A minibinder against a putative Streptomyces restriction endonuclease domain

The binder covers a patch of strands and adjoining loops on a putative restriction endonuclease domain-containing protein from Streptomyces. One strand there offers its backbone for pairing, amid a mix of hydrophobic, polar and charged side chains. All structures and binding outcomes here are computed, not measured in a laboratory.

Target sequence: MPPQRDTHWEITFDILEQLRTTYERRQLKTDVRIDLPGHLNGFASDVVALSPDAIKGEDGRWRYQDIEFVAEVISKATAANDYGVKKAVYATAGVPVYLIVDPYTGTWHLHTLPKEDEYRSVLSLDFGTPVDLTSTVVGLTLATDAFPRD

Starting binder sequence: RRRRPEAYAVVEDGFFTLRRADGSALLRLATDSLSEEEVRALAAQTLSPEQLEAFNPVLDRFFDEEAAAQ

The predicted pose of the binder on its target:
Amino acid sequence: MPPQRDTHWEITFDILEQLRTTYERRQLKTDVRIDLPGHLNGFASDVVALSPDAIKGEDGRWRYQDIEFVAEVISKATAANDYGVKKAVYATAGVPVYLIVDPYTGTWHLHTLPKEDEYRSVLSLDFGTPVDLTSTVVGLTLATDAFPRD
Amino acid sequence: RRRRPEAYAVVEDGFFTLRRADGSALLRLATDSLSEEEVRALAAQTLSPEQLEAFNPVLDRFFDEEAAAQ
Repeated sequence: MPPQRDTHWEITFDILEQLRTTYERRQLKTDVRIDLPGHLNGFASDVVALSPDAIKGEDGRWRYQDIEFVAEVISKATAANDYGVKKAVYATAGVPVYLIVDPYTGTWHLHTLPKEDEYRSVLSLDFGTPVDLTSTVVGLTLATDAFPRD
Repeated sequence: RRRRPEAYAVVEDGFFTLRRADGSALLRLATDSLSEEEVRALAAQTLSPEQLEAFNPVLDRFFDEEAAAQ
């Protein structure tokens, strides 16, 4: 049986490692469920960066108001949700920075300026071009040249 | 020799949109969410000189028409 590449995890982990230059470990989450407006038992987010002031609510769960950054790495099973329903939910929640990373097309899509259920700015570029977040609350640049493609 | 992608800009559906030659959107930015100064700063920070050359005339026309309508 040929070895299998876990492109999804490799990208997820790479993003987490880069975020560590600005975020403490306790601020970073992977595969985490956070209740979002209108979505009890919501979906799991691949990468979440929380405010340094983030606290758990009385239910023991992180609050969507404390989210500074979300990244979703596309898989075949989840692509329609990441580009559609999840995007609208993150915008409604006021998530200031939402990054979709698509290893099938070799592109990333940076969504900022949330208003109501949409993002008012979308930048879509190829892997190899860094994601410039220096003007956002995240405050760093993510390299994408090492992201594997499917 | 090799064909280089060209970018072109348009205002559509309430967005400044910069597209690649194949029609895919590279940048979409709502026309009413940022001031002219903010739009130009974002574009200058984000786009290559070639992309700016395509984008700036659309910004110029839009904001000139907006000012004239005041």

The binder has 70 residues, so any residue numbered above that is the target's. At the start, the binder's third strand pairs with the target through backbone hydrogen bonds from Leu26 to Ser124, Arg28 to Val122 and Ala30 to Arg120. Binder Leu27 and Thr46 rest against Leu123, and Asp32 forms a salt bridge with Arg120.

In round 1, the binder is altered by Ala30 to Arg. Its predicted grip on the target is thereby tightened. This third-strand position keeps its backbone bond and packing with target Arg120, and the long, positive side chain now forms a salt bridge with Glu118, beyond alanine's reach. That pairing plausibly explains the gain, though neighboring contacts also rearrange: binder Ser33 and Leu34 engage Arg120 as Phe15 and Asp32 release it. This design becomes the running best.

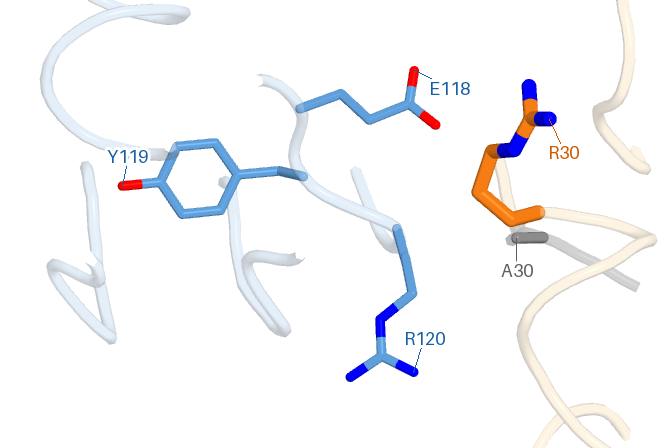
Ala30 to Arg near target Glu118, Tyr119 and Arg120, with the old side chain gray, the new one orange and target residues blue. Only one of the repeated predictions is pictured each time, with dashes for its possible hydrogen bonds; some don't hold up in repeat predictions, and the text doesn't count them.

Round 2 combines Leu26 to Met, Arg28 to Lys, Arg30 to Gln and Ser33 to Asn. With these, the binder likely ranks far below the running best. The strands still pair, and loop residue Asn33 adds a hydrogen bond to target Lys115, but neutral Gln30 offers Glu118 only a hydrogen bond. The lost salt bridge is a reasonable suspect, though the substitutions are not tested separately.

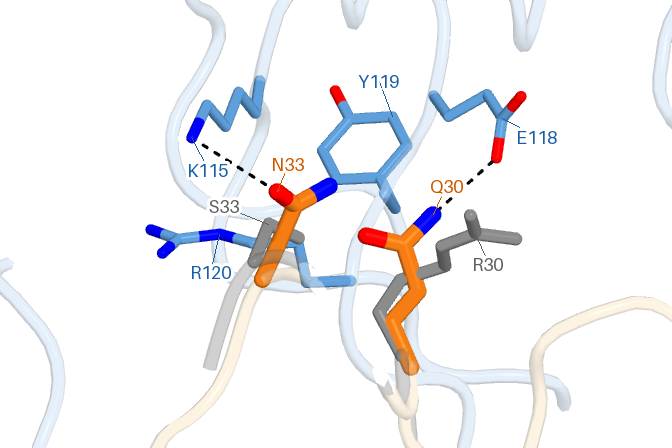
Arg30 to Gln and Ser33 to Asn near target Lys115, Glu118 and Arg120.

In round 3, the predicted binding outcome for Phe15 to Leu, Leu27 to Ile, Arg30 to Lys and Ser33 to Asn is a large loss against the running best. The binder cannot be placed reliably, so there are no new contacts to read. Lysine preserves the charge that faced target Glu118, but that does not suffice in this combination.

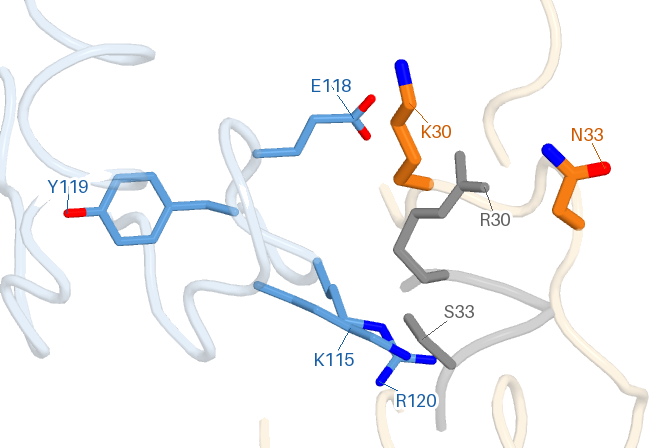
Arg30 to Lys and Ser33 to Asn near target Lys115, Glu118 and Arg120.

Round 4 alters the third strand by Leu26 to Pro and Arg28 to Glu. The modelled grip is greatly loosened, and no trustworthy binding position emerges. These residues had bonded to the backbone of target Ser124 and Val122. Proline lacks a backbone amide hydrogen and may disrupt that pairing, although the charge reversal at 28 could also contribute.

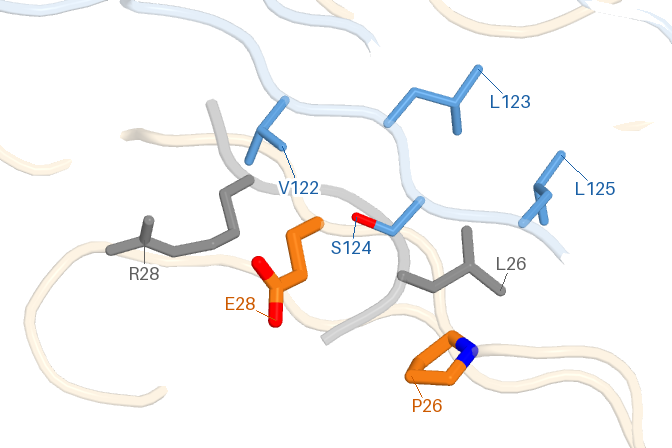
Leu26 to Pro and Arg28 to Glu beside target Val122 through Leu125.

With Leu26 to Val and Leu34 to Gln in round 5, the binder likely ranks above the running best. Val26 keeps the backbone bond to target Ser124 but no longer reaches Leu125, and Gln34, in the loop, gives up leucine's contact with Arg120. Meanwhile, binder Asp32 forms salt bridges with Lys115 and Arg120. Those bridges, or valine's preference for strands, may outweigh the lost packing. Both substitutions carry forward.

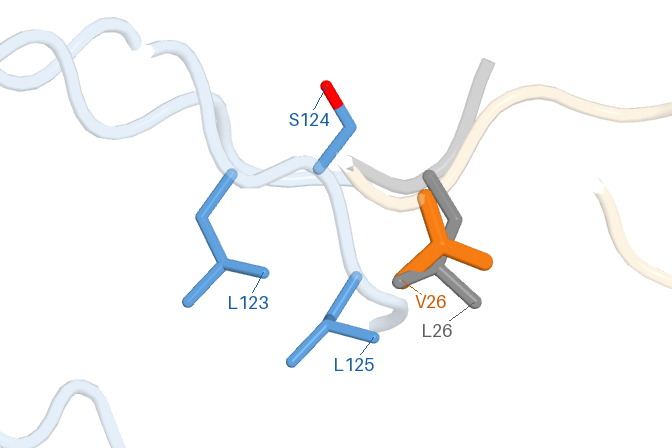
Leu26 to Val beside target Leu123, Ser124 and Leu125.

In round 6, the computed outcome for Phe15 to Trp, Arg28 to Gln, Gln34 to Leu and Gln45 to Tyr is a gain over the running best. On the second strand, Trp15 lies against target Arg120 and Val122, where the smaller phenylalanine had no lasting contact. Gln28 keeps the backbone bond to Val122, and Leu34 returns to Arg120. On the first helix, Tyr45 trades glutamine's contact with Leu113 for hydrogen bonds to Asp132 and Thr134. Binder Arg20 gains a salt bridge with Asp126, while Asp32 loses its bridges. The larger aromatic side chains may help by reaching more of the target, but no substitution earns the credit alone. All four enter the running best.

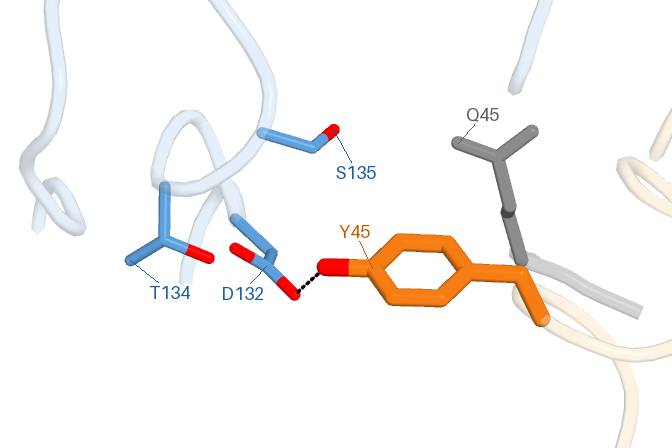
Gln45 to Tyr near target Asp132, Thr134 and Ser135, with the old binder laid onto the new pose.

Round 7 alters the binder by Val26 to Ile and Val58 to Leu. Its expected grip is sharply loosened. Ile26 still bonds to target Ser124, and position 58, on the second helix, has no steady target contact either way. Elsewhere, Trp15 leaves Val122 and Tyr45 loses Thr134. The contacts at the substituted sites do not explain the drop.

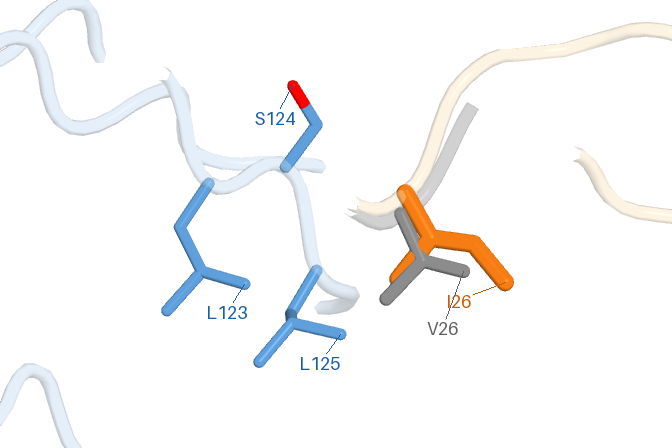
Val26 to Ile beside target Leu123, Ser124 and Leu125.

With Trp15 to Phe, Val26 to Leu, Gln28 to Arg and Asp64 to Ala in round 8, the binder likely ranks well below the running best. Leu26 regains target Leu125 and Arg28 keeps the backbone bond to Val122, but Phe15 only grazes Glu118 where tryptophan covered Arg120 and Val122. The Arg20 salt bridge also goes, and position 64 remains outside the interface. The three returns to starting residues probably undo earlier gains.

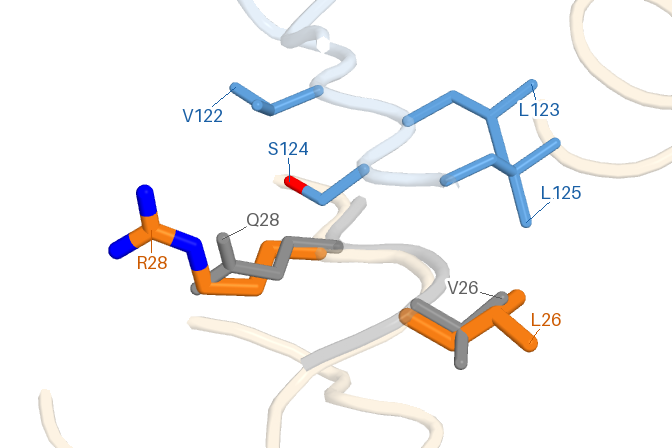
Val26 to Leu and Gln28 to Arg beside target Val122 through Leu125.

In round 9, the predicted outcome for Val26 to Arg, Arg30 to Gln, Leu34 to Ile and Thr46 to Val is a heavy loss. The binder shifts on the target, though Arg26 still pairs with Ser124. Gln30 again reduces the Glu118 salt bridge to a hydrogen bond, Ile34 drops away from Arg120, and Val46, on the first helix, only brushes Leu123. A new bridge from binder Glu38 to Arg120 apparently cannot compensate.

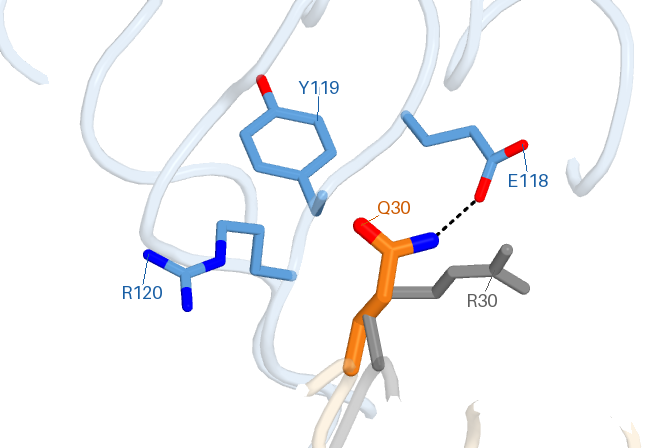
Arg30 to Gln near target Glu118, Tyr119 and Arg120.

Round 10 alters the binder by Val26 to Ile and Asp32 to Glu. Its predicted grip stays about as it was. Ile26 preserves strand pairing, and the longer Glu32 reaches from the loop to form a salt bridge with target Lys115. Trp15 loses Val122 and Ser33 releases Arg120, so gains and losses may cancel. Neither substitution is kept.

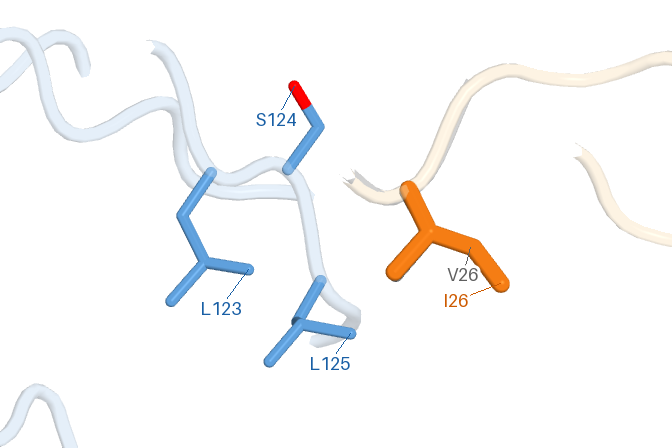
Val26 to Ile next to target Leu123, Ser124 and Leu125.

With Thr46 to His alone in round 11, the binder likely ranks far below the running best. Histidine sits against target Leu123 as threonine did, and the only contact lost is that of Trp15 with Val122. Since round 10 loses that contact without a penalty, the contacts leave this result unexplained.

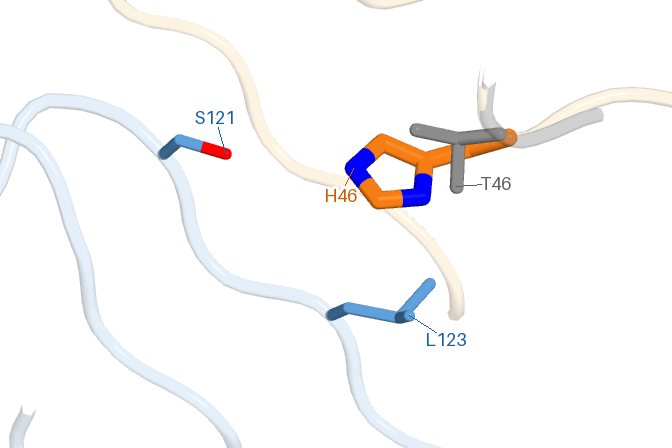
Thr46 to His near target Ser121 and Leu123.

In round 12, the modelled outcome for Val26 to Ile together with Thr46 to His is a wash. The positions keep their contacts with target Ser124 and Leu123, while Tyr45 picks up Ser135 and both Trp15 and Arg20 lose contacts. Nothing here shows why Ile26 should offset the previous drop, but histidine at 46 evidently is not always costly. The running best stands.

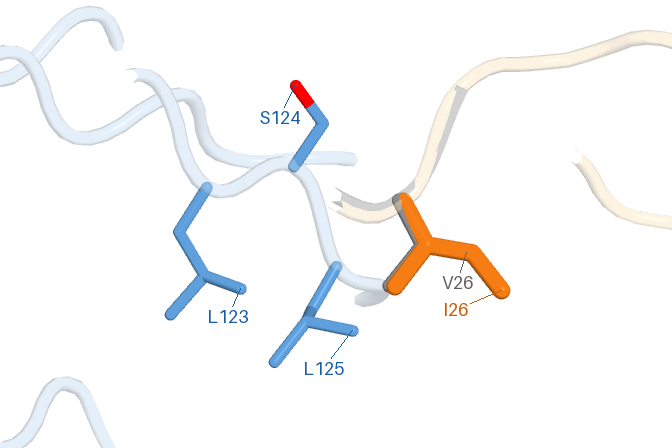
Val26 to Ile alongside target Leu123, Ser124 and Leu125.

Round 13 alters the third strand by Leu27 to Val and Arg30 to Tyr. The computed grip is loosened. The shorter Val27 scarcely reaches target Leu123, and Tyr30 retains the backbone bond and packing with Arg120 but has no charge to offer Glu118. Either the thinner hydrophobic contact or the missing salt bridge could be responsible.

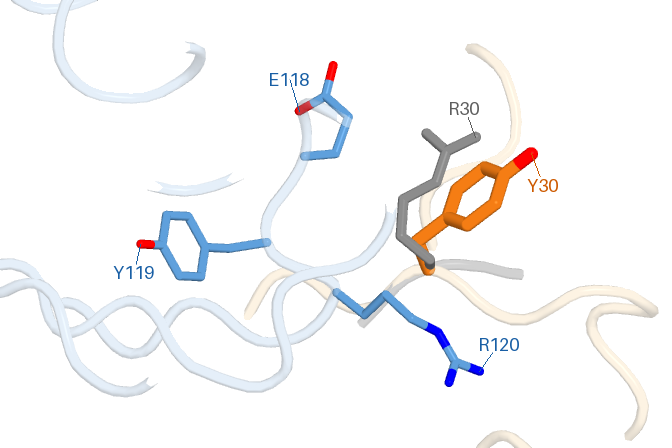
Arg30 to Tyr near target Glu118, Tyr119 and Arg120.

With Gln28 to Arg, Leu29 to Ile, Arg30 to Glu and Leu42 to Tyr in round 14, the binder likely ranks far below the running best. Arg28 adds packing against target Val122, and Tyr42, on the first helix, keeps Leu113 while reaching Arg120. However, Ile29 nearly loses Ser121, and Glu30 sets a negative charge beside Glu118. Turning attraction into repulsion is the most plausible cause.

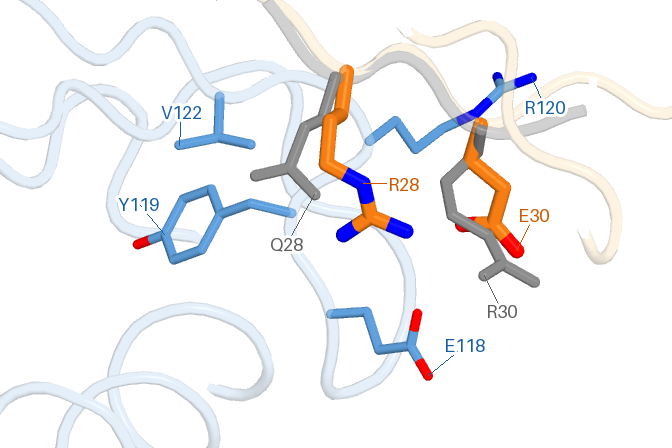
Arg30 to Glu and Gln28 to Arg near target Glu118, Arg120 and Val122.

In round 15, the expected outcome for Ala25 to Arg, Leu27 to Met, Leu42 to Glu and Thr46 to Asp is a large loss. No dependable bound arrangement is found. Loop residue Ala25 only skimmed the target, but Leu42 lay against Leu113, and Leu27 and Thr46 against Leu123. Acids facing those leucines would be costly to bury, which may account for the result.

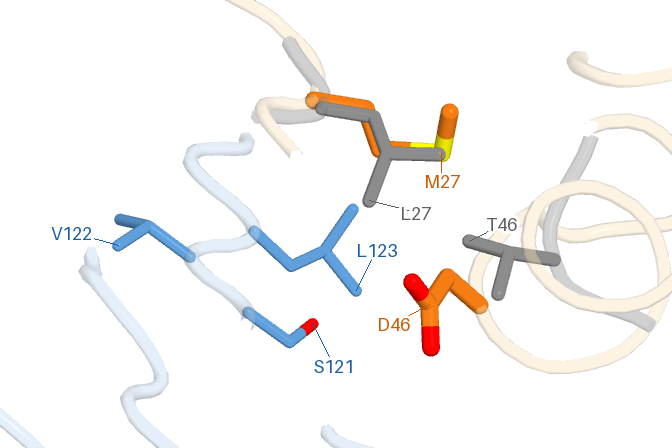
Leu27 to Met and Thr46 to Asp near target Ser121, Val122 and Leu123.

Round 16 alters the binder by Ala25 to Glu, Leu27 to Phe, Leu29 to Glu and Leu42 to Met. Its predicted grip is much loosened. Glu25 stays at the fringe, Phe27 keeps target Leu123, Glu29 adds a hydrogen bond to Ser121, and Met42 moves from Leu113 to Leu123. The new bond may not repay the cost of putting a charge where a leucine packed.

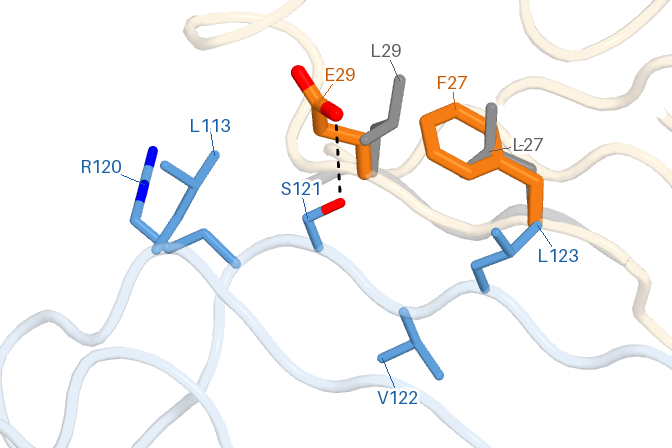
Leu29 to Glu and Leu27 to Phe near target Leu113, Ser121 and Leu123.

With Arg1 to Gln and Arg3 to Leu in round 17, the binder likely ranks alongside the running best. Neither arginine held the target steadily, and of the replacements only Gln1 brushes it, at Thr129. The pose shifts and other contacts reshuffle, but this end of the chain appears to contribute little. The substitutions are dropped.

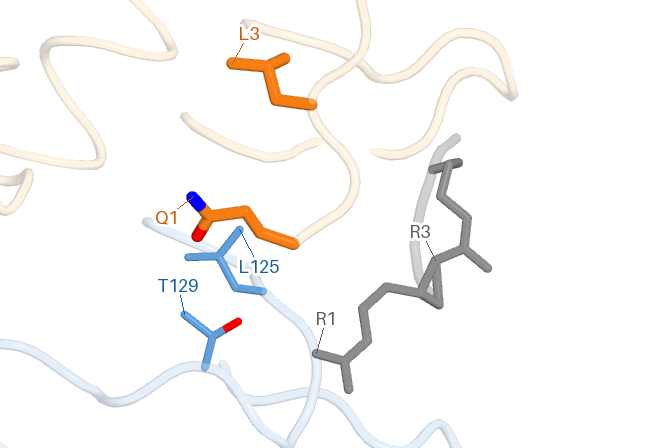
Arg1 to Gln and Arg3 to Leu with target Leu125 and Thr129, the old binder laid onto the new pose.

In round 18, the predicted outcome for Val26 to Ile alone is a wash. The backbone bond to target Ser124 persists and no other contact changes, so valine stays. This suggests that the drop in round 7 comes from Leu58 or the combination, perhaps through the binder's own packing.

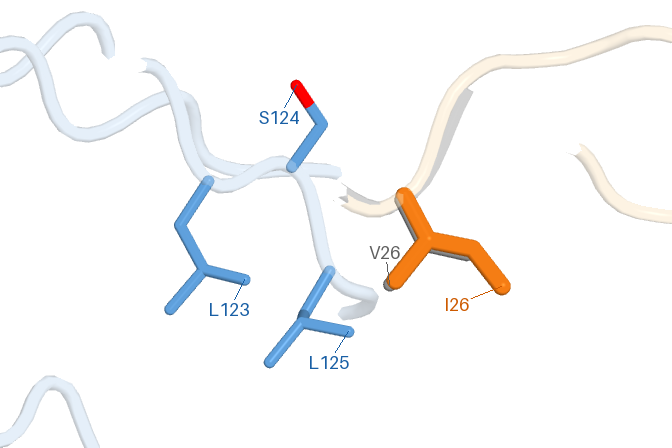
Val26 to Ile with target Leu123, Ser124 and Leu125.

Round 19 alters the binder by Trp15 to Tyr, Ala25 to Ile, Arg30 to His and Ser33 to Ala. Its modelled grip is greatly loosened, and its placement becomes too uncertain to interpret. Trp15, Arg30 and Ser33 all touched target Arg120, and histidine, shorter and mostly neutral, is a poor stand-in for arginine opposite Glu118. Disturbing that cluster all at once may be too much.

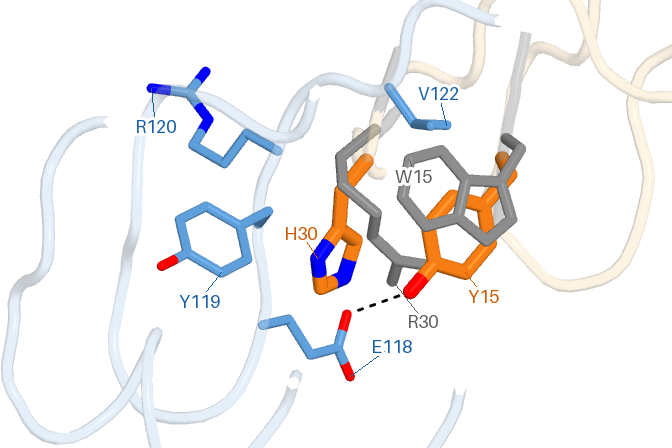
Arg30 to His and Trp15 to Tyr near target Glu118, Arg120 and Val122.

The best design overall comes from round 6. It differs from the start by Phe15 to Trp, Leu26 to Val, Arg28 to Gln, Ala30 to Arg and Gln45 to Tyr, and is predicted to bind far better, with a confidently modelled interface.

Final binder sequence: RRRRPEAYAVVEDGWFTLRRADGSAVLQLRTDSLSEEEVRALAAYTLSPEQLEAFNPVLDRFFDEEAAAQ

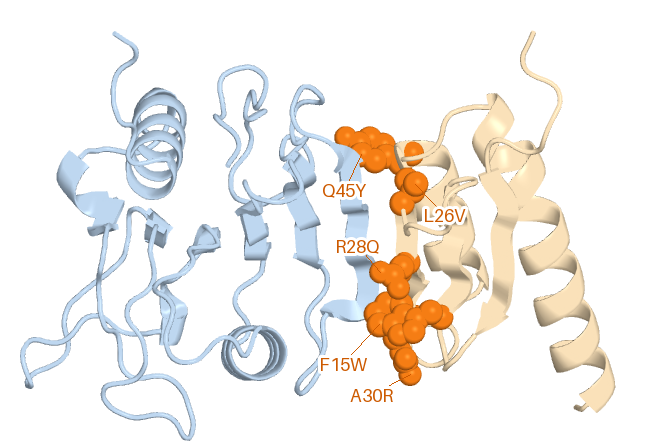
The whole final complex, with the target pale blue, the binder pale orange and side chains that differ from the start as orange spheres.

The predictions favor a binder strand that pairs with the backbone of target Arg120, Val122 and Ser124 through positions 30, 28 and 26. Arginine at 30, facing Glu118, has the clearest support: it helps on its own, and every later design replacing it ranks lower, though always with other substitutions present. Valine or isoleucine suits 26, and the best design has glutamine at 28.

Around that strand, the predictions favor leucines at 27, 29 and 42 against target Leu123, Ser121 and Leu113, with threonine at 46 beside Leu123. Trp15, Ser33 and Leu34 gather around Arg120, Tyr45 hydrogen bonds to Asp132 and Thr134, and Arg20 pairs with Asp126, although their separate contributions are unknown. Judging from the combinations tried, the things to avoid are proline in the pairing strand, a negative charge opposite Glu118, and acids at the packing positions 29, 42 and 46.